Student: The target is a STAS/SEC14 domain-containing protein from Archangiaceae.

Target sequence: MTQHREWKIGTHEARFESPNTLSVKIKGDIRVDEASQLIDICAELGAREPFYLIADMSEIGTIPSEARGVASKQIRPEWYRGVVYVGASFVAKAAVKSLSVVFYLAGKYTADVEFVSTPEEAPAALARQRAKHRIRVA

Starting minibinder: MKKFDAEDFAKYFLKKFEDLLSKDPKKAVKEAADWVKKFAKDEEFAKLYAAAVMYIFKESGISKDLRLEFFRKIFDDDELAEKFKKLL

Computed backbone of the complex, before any changes:
Amino acid sequence: MTQHREWKIGTHEARFESPNTLSVKIKGDIRVDEASQLIDICAELGAREPFYLIADMSEIGTIPSEARGVASKQIRPEWYRGVVYVGASFVAKAAVKSLSVVFYLAGKYTADVEFVSTPEEAPAALARQRAKHRIRVA
Amino acid sequence: MKKFDAEDFAKYFLKKFEDLLSKDPKKAVKEAADWVKKFAKDEEFAKLYAAAVMYIFKESGISKDLRLEFFRKIFDDDELAEKFKKLL
């Protein structure tokens, strides 16, 4: 099954599952090189077709300013059909939303973003996004 | 010094306004607008900071009318206001 892939990047883990879902679990601090590797995975997958991201931040540590800068510069919103963040702090939620608004105002595509508190809530959030996108097409 | 990104701004804003948000939302709106204008060096940063504050206001139970009042204290642009309403 070429559609099921796993990566280990330092302490962090990524898993791609059919039909088009990437799950990332961040454990501890994120180094700049680790952020770049995770972005490269997203770029590879997004080049094929837009996908859904589940980003589990419940065990995240520090994200240095340089890593945040690389992410904001290199991430392309059109890679994602939707994003579910797990366990993001209130501050992180505000930052993510702020960037999404700025991208929209600049005329760039923005994915749907949802925040959930636990990993167990992520499948339901993803299902809601998938259902919403089918209705919009119709 | 590196740029004051949205996360840095959101963290500092919450620390500064946490008490006022619960006690006097109207005053919090006015002071937050003044603060965004003070810190934003240009309109692009004003949009970034305002979006972060509007999200925080929304999640803190601040009414849509007050959030729009906050926006209008910073921007004199009806088209931009309508775009923000769709997002927030």
């Amino acid at each position: 099954m070429t559609q099921h892939r796993e990566w280990k990047i330092g302490t962090h883990e990524a898993r791609f599952e059919s039909p088009n879902t990437l799950s990332v679990k961040i454990k501890g601090d994120i180094r700049v090189d680790e952020a770049s590797q995770l972005i490269d995975i997203c770029a590879e997958l997004g080049a094929r077709e837009p996908f859904y991201l589940i980003a589990d931040m419940s065990e995240i540590g520090t994200i240095p300013s340089e890593a945040r800068g690389v992410a904001s510069k290199q991430i392309r919103p059109e890679w994602y059909r939707g994003v579910v963040y797990v366990g993001a702090s209130f501050v992180a939620k505000a930052a993510v939303k702020s960037l999404s608004v700025v991208f929209y105002l600049a005329g760039k595509y923005t994915a749907d973003v949802e925040f959930v508190s636990t990993p167990e809530e992520a499948p339901a959030a993803l299902a809601r996004q998938r259902a919403k996108h089918r209705i919009r097409v119709a | 010094m590196k740029k004051f990104d949205a996360e840095d701004f959101a963290k500092y804003f919450l620390k500064k306004f946490e008490d006022l948000l619960s006690k006097d939302p109207k005053k919090a709106v006015k002071e937050a607008a003044d603060w965004v204008k003070k810190f934003a060096k240009d309109e692009e940063f004003a949009k970034l900071y305002a979006a972060a504050v509007m999200y925080i206001f929304k999640e803190s139970g601040i009414s849509k009318d007050l959030r729009l009042e906050f926006f209008r204290k910073i921007f004199d642009d009806d088209e931009l206001a309508e775009k923000f309403k769709k997002l927030l």

All structures and binding outcomes here are computed, not measured.

Summarise the predicted binding consequence of the binder replacements D5→W, A51→Y and A52→L.

Tutor: Reduced binding is predicted. All three add bulk, in a loop and in helix 3, but neither design docks convincingly, so contacts cannot explain the drop. The start remains the running best.

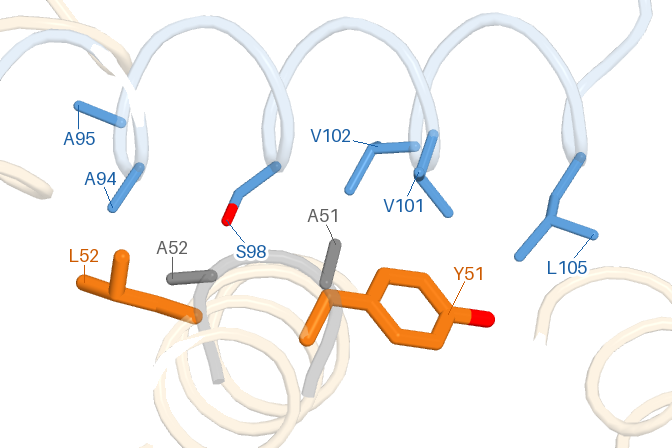
A51→Y and A52→L near target A94, A95, S98, V101, V102 and L105, with old side chains gray, new ones orange and target residues blue. The close-ups each come from a single predicted structure, whose polar contacts are dashed; a bond that most other predictions lack is treated as absent in the text.

Student: Classify the predicted effect of L80→V, K86→G and L88→F on binding.

Tutor: Decreased, so they are dropped. These replacements lie in helix 5 and the tail beyond it. Glycine may weaken the helix, but there is still no dependable placement to interpret.

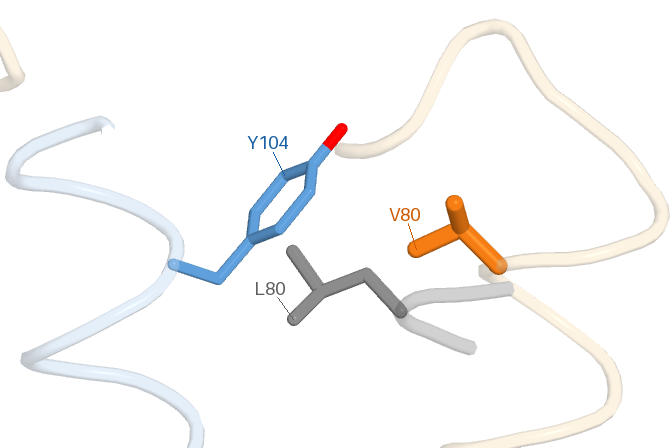
L80→V near target Y104, with the binders superimposed.

Student: Is the candidate with E7→F, K47→I and R67→L predicted to be affinity-enhancing, affinity-reducing or neutral?

Tutor: Strongly affinity-enhancing in the prediction, and it becomes the running best. A defined interface appears. F7, in helix 1, rests against target R68, V91, A92 and A95, a largely nonpolar patch that plausibly suits a ring better than a carboxylate. I47, in helix 3, grazes target V102 and L105, while L67 has no lasting contact. The three share the credit.

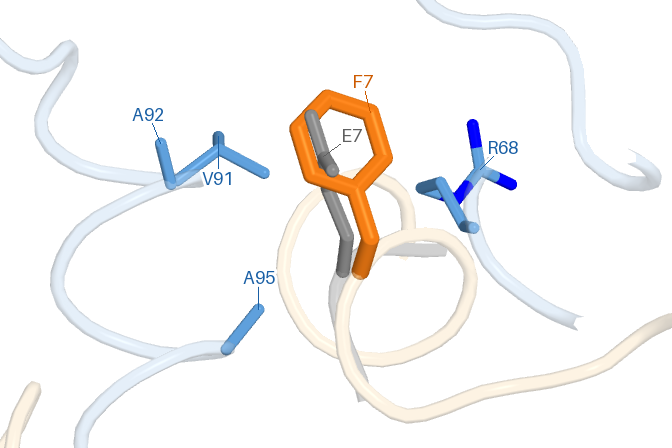
E7→F with target R68, V91, A92 and A95.

Student: Is F39→I with F71→A and L88→V predicted to improve on the running best?

Tutor: Yes, a predicted improvement, and all three are kept. Positions 39 and 71 stay off the target, but V88 meets target K97, which L88 did not. Binder E44, I47 and L48 gain packing against target V102, L105 and L99 respectively, while binder K83 and F84 lose theirs against L105. The smaller side chains may let the helices settle differently.

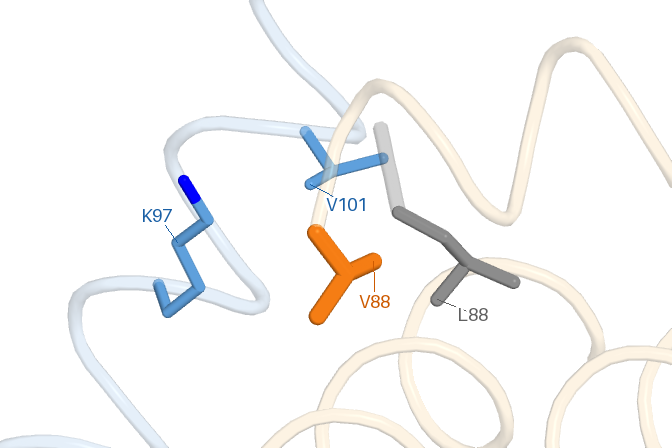
L88→V near target K97 and V101, with the binders superimposed.

Student: What do M1→S, D8→E and E59→K do to predicted affinity?

Tutor: They lower it sharply, and the binder's placement becomes uncertain. In the running best, which stands, D8 forms a salt bridge with target R68, E59 lies against target F90, and M1 makes no stable contact. Glutamate keeps the charge at 8 but may misplace it, and the charge reversal at 59 could also matter.

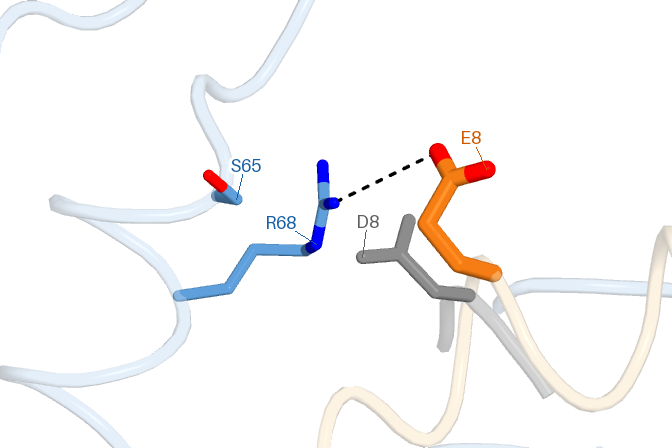
D8→E with target S65 and R68.

Student: Summarise the predicted consequence of A10→Y, Y55→E and S60→L.

Tutor: Greatly reduced binding is predicted, with no reliable docking, so none is kept. Y55, in helix 3, spreads across target F90, K93, A94 and K97, and glutamate probably cannot supply that broad surface, even with lysines nearby. Binder A10 only brushes target V91 and A94, and S60 brushes F90, so larger residues there may crowd the interface.

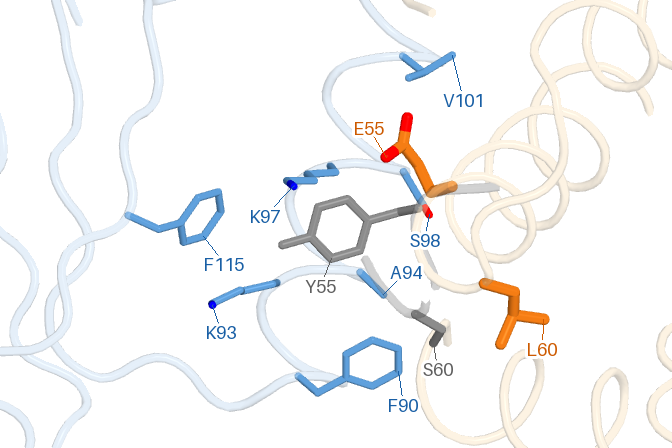
Y55→E and S60→L with target F90, K93, A94, K97, S98, V101 and F115.

Student: Do K3→P, K11→R and L21→I leave predicted binding increased, decreased or unchanged?

Tutor: Increased, giving a new running best. R11, in helix 1, leans on target V91 just as lysine did, and positions 3 and 21 remain out of contact. The contacts do not account for the gain.

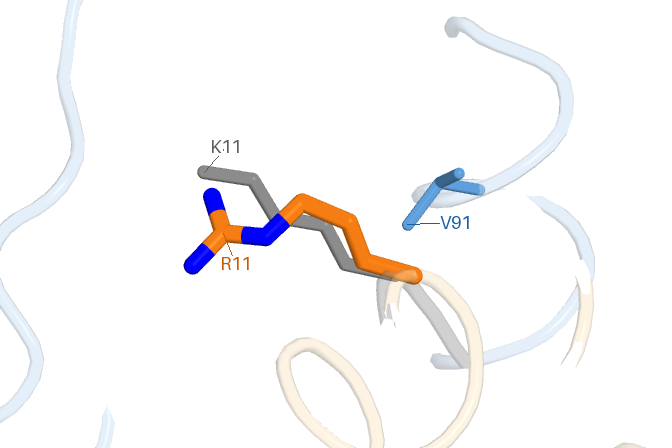
K11→R with target V91.

Student: Classify the predicted affinity of the candidate with Y12→E, E69→D and E82→K.

Tutor: Neutral in the prediction, so the running best stays. These positions, in helices 1, 4 and 5, make no consistent contact with the target before or after, which may be why even a charge reversal is tolerated.

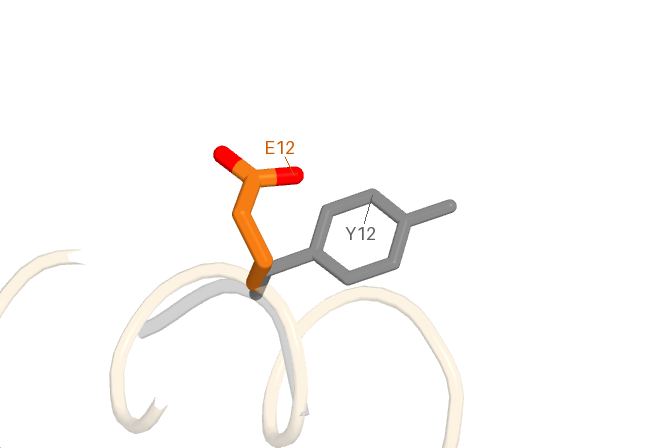
Y12→E, with no target residue near enough to draw.

Student: Are A6→R, A51→F and K83→R expected to beat the running best?

Tutor: No, they are a large predicted step backward, leaving no trustworthy placement. Binder A6 sits against target A95, and A51 against target S98 and V101. Alanine lets helices approach closely, so long or bulky replacements may hold them apart. Binder K83 was only skimming target Y104 and L105.

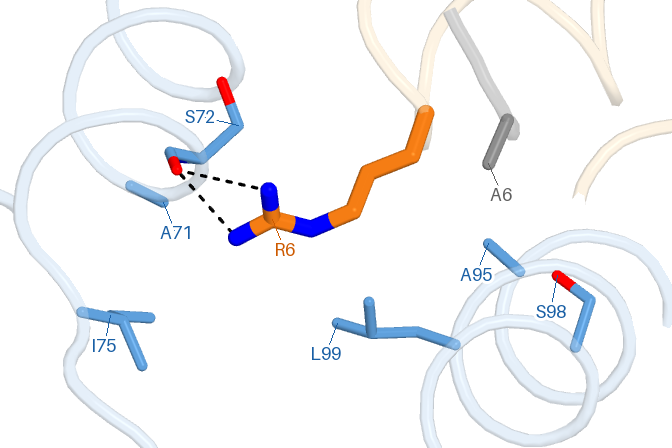
A6→R with target A71, S72, I75, A95, S98 and L99.

Student: What do I47→V, Y49→D and L87→M do to predicted affinity?

Tutor: They lower it greatly and are discarded, as the docking becomes unreliable. L87, in helix 5, nestles against target V101, Y104 and L105, with a backbone hydrogen bond to target K97. Methionine is also nonpolar but may fit less well. Valine shortens the side chain that meets target L105, and aspartate puts a charge where Y49 grazed target S98. Any could contribute.

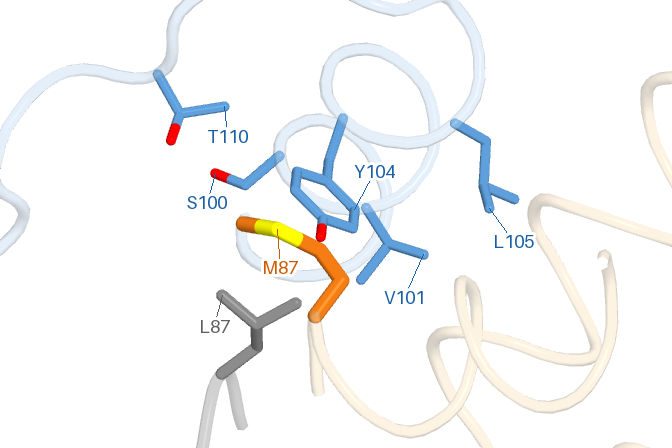
L87→M with target S100, V101, Y104, L105 and T110.

Student: Summarise the predicted consequence of M1→S, D65→E, F84→I and V88→I.

Tutor: Enhanced binding is predicted, and all four enter the running best. F84, in helix 5, touched target V101, whereas I84 reaches both V101 and L105, suggesting that a branched aliphatic group suits this surface. I88 only skims target K97 and V101, and positions 1 and 65 stay clear. M1→S now looks an unlikely cause of the earlier loss alongside D8→E and E59→K.

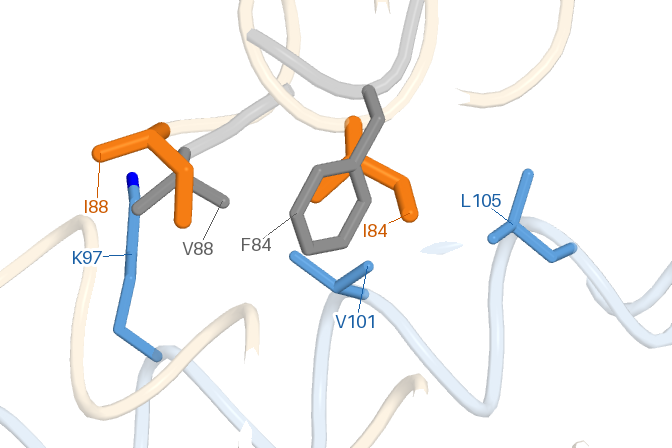
F84→I and V88→I with target K97, V101 and L105.

Student: Classify the predicted effect of D5→E, I56→E and L87→H.

Tutor: Predicted binding is sharply decreased, with no clear placement, so they are set aside. Binder I56 covers target F90 and A94, and L87 covers target V101, Y104 and L105. Polar side chains probably match those greasy surfaces poorly. Lengthening D5 may also disturb its salt bridge with target R68.

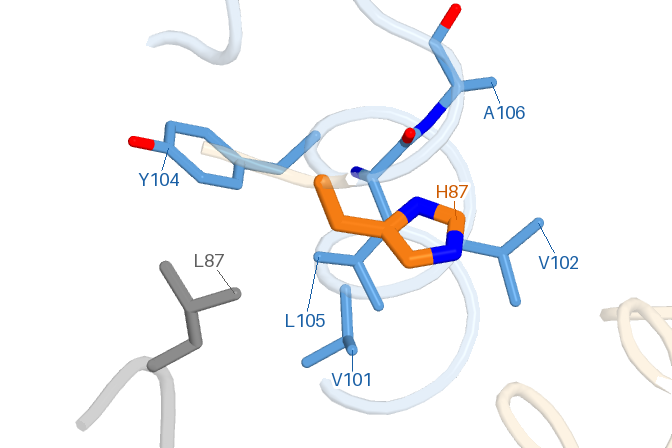
L87→H near target V101, V102, Y104, L105 and A106, with the binders superimposed.

Student: Is the candidate with L48→Q, A51→Y and Y55→F predicted to be affinity-enhancing, affinity-reducing or neutral?

Tutor: Strongly affinity-reducing in the prediction, so it is dropped, though it still docks. Q48 keeps target S98 and V102 but loses leucine's contact with L99 and its backbone hydrogen bond to S98. Y51 adds contact with target K97, while F55 loses target F115. Binder R11 leaves target V91, I84 leaves V101, and L87 loses its hydrogen bond to K97. The ring at 51 may be wedging the partners apart.

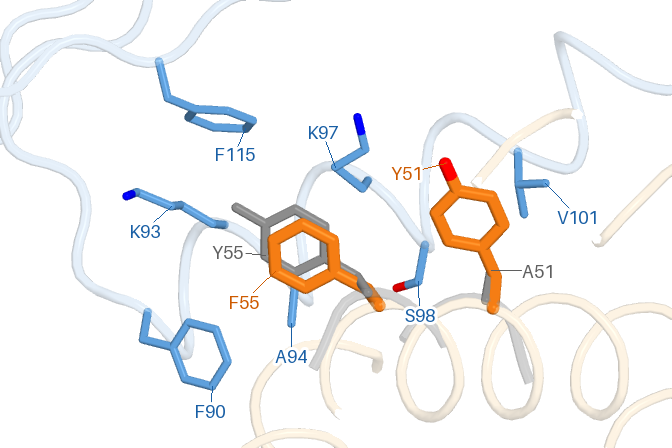
Y55→F and A51→Y with target F90, K93, A94, K97, S98, V101 and F115.

Student: Are F7→N, E44→R and I84→K predicted to improve on the running best?

Tutor: No, a large step backward is predicted, without a credible docking. Asparagine removes the ring lying on target R68, V91, A92 and A95. Lysine brings charge to where I84 meets target V101 and L105, and arginine reverses the charge beside target V102. Lost nonpolar packing is a plausible cause.

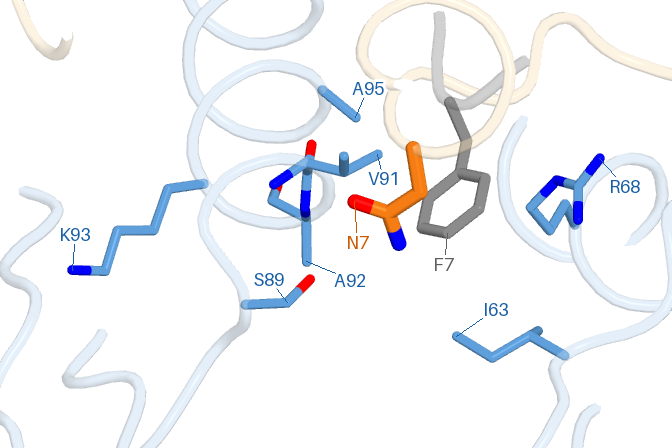
F7→N near target I63, R68, S89, V91, A92, K93 and A95, with the binders superimposed.

Student: What do F7→E, L14→K and A51→E do to predicted affinity?

Tutor: They lower it steeply, leaving the placement unresolved and the running best intact. Each puts a charge on a nonpolar binder contact: F7 at the patch around target V91, L14 at target F90, and A51 at target S98 and V101. Burying those charges is probably costly, even with target R68 near position 7.

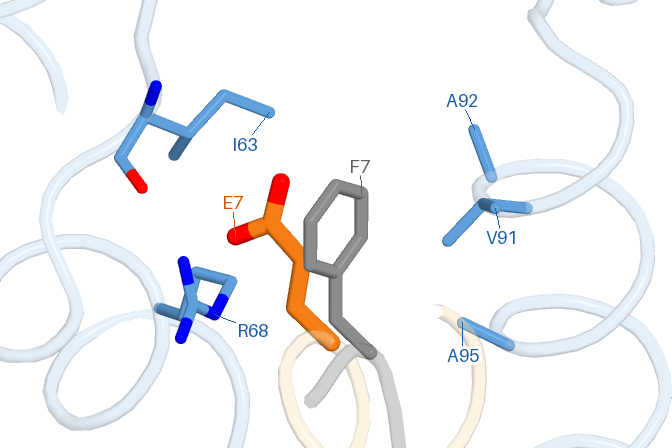
F7→E near target I63, R68, V91, A92 and A95, with the binders superimposed.

Student: Summarise the predicted consequence of A6→I, D8→Y and Y55→F.

Tutor: Reduced binding is predicted, so none is kept. I6 extends alanine's contact with target A95 to S98 and L99, but Y8 gives up the salt bridge to target R68. F55 again loses target F115, suggesting that tyrosine's hydroxyl provides that reach. Binder F7 leaves target V91, and I84 leaves L105. Binder R11 no longer sits near the like-charged R68, but that relief and the extra packing apparently do not compensate.

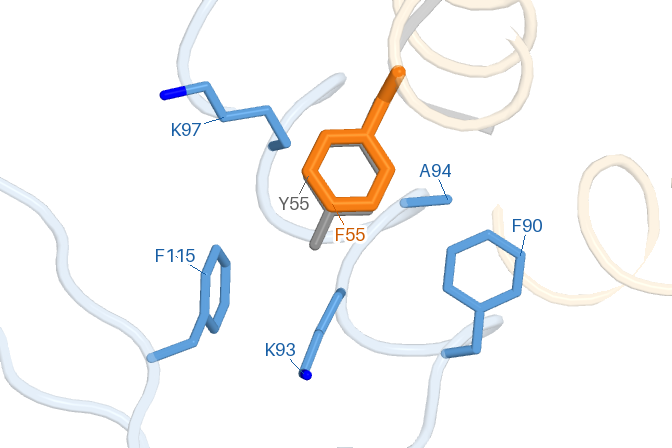
Y55→F with target F90, K93, A94, K97 and F115.

Student: Classify the predicted effect of L48→D, Y49→F, L80→K and L87→E.

Tutor: Predicted binding is greatly decreased, with no dependable docking, and the running best holds. Binder L48 lies against target S98, L99 and V102, and L87 against V101, Y104 and L105, so carboxylates there probably face surfaces that cannot offset their charge. Binder Y49 and L80 had only glancing contacts, with target S98 and L105 respectively.

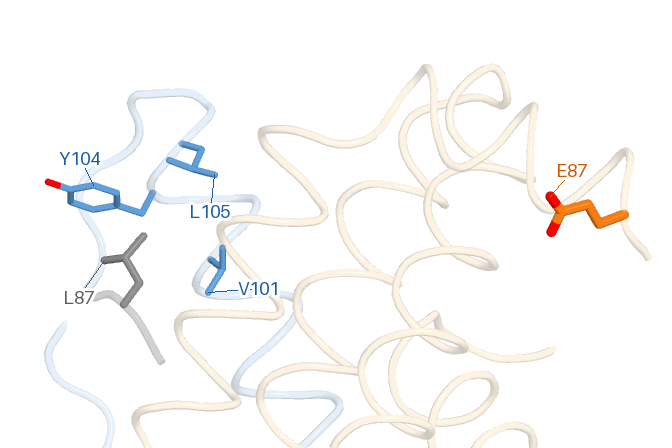
L87→E near target V101, Y104 and L105, with the binders superimposed.

Student: Classify the predicted affinity of the candidate with F7→Q, Y49→A and Y55→H.

Tutor: Strongly affinity-reducing in the prediction, with no settled placement, so it is dropped. Glutamine removes the ring beside target V91 and A95, and histidine probably covers less of target F90, K93, A94, K97 and F115 than tyrosine does. Alanine at 49 removes a light touch on target S98 and might also loosen the binder's own packing.

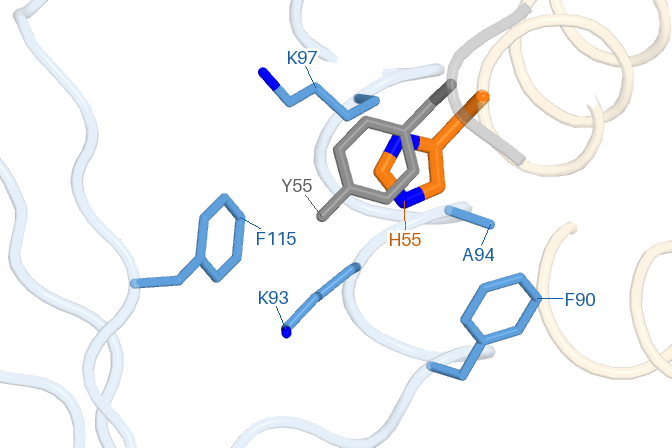
Y55→H with target F90, K93, A94, K97 and F115.

Student: Which design is best overall?

Tutor: The candidate that added M1→S, D65→E, F84→I and V88→I. It also carries K3→P, E7→F, K11→R, L21→I, F39→I, K47→I, R67→L and F71→A. It has a confidently modelled interface and is predicted to bind far better than the start.

Its sequence: SKPFDAFDFARYFLKKFEDLISKDPKKAVKEAADWVKKIAKDEEFAILYAAAVMYIFKESGISKELLLEFARKIFDDDELAEKIKKLI

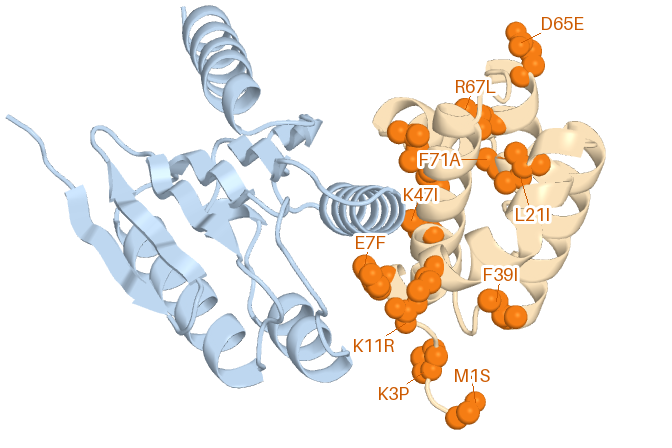
The whole final complex, with the target pale blue, the binder pale orange and side chains that differ from the start as orange spheres.

Student: What does this target want from a binder?

Tutor: The predictions favor nonpolar coverage of the target's helical surface from F90 to L105. In binder helix 1, that means an aromatic F7 against target R68, V91, A92 and A95, with L14 on F90. Binder D5 and D8 add salt bridges to target R68.

In helix 3, they favor aliphatic I47 and L48 along target L99, V102 and L105, a small A51 against S98 and V101, and Y55 and I56 around F90 and A94, with the tyrosine reaching F115. In helix 5, I84 and L87 cover target V101, Y104 and L105, and L87's backbone bonds to K97.

They disfavor polar or charged replacements at binder positions 7, 14, 48, 56, 84 and 87, bulk at 51, and replacing the aspartates, Y55 or L87, even with similar residues. Because replacements always came in groups, each of these preferences is an inference.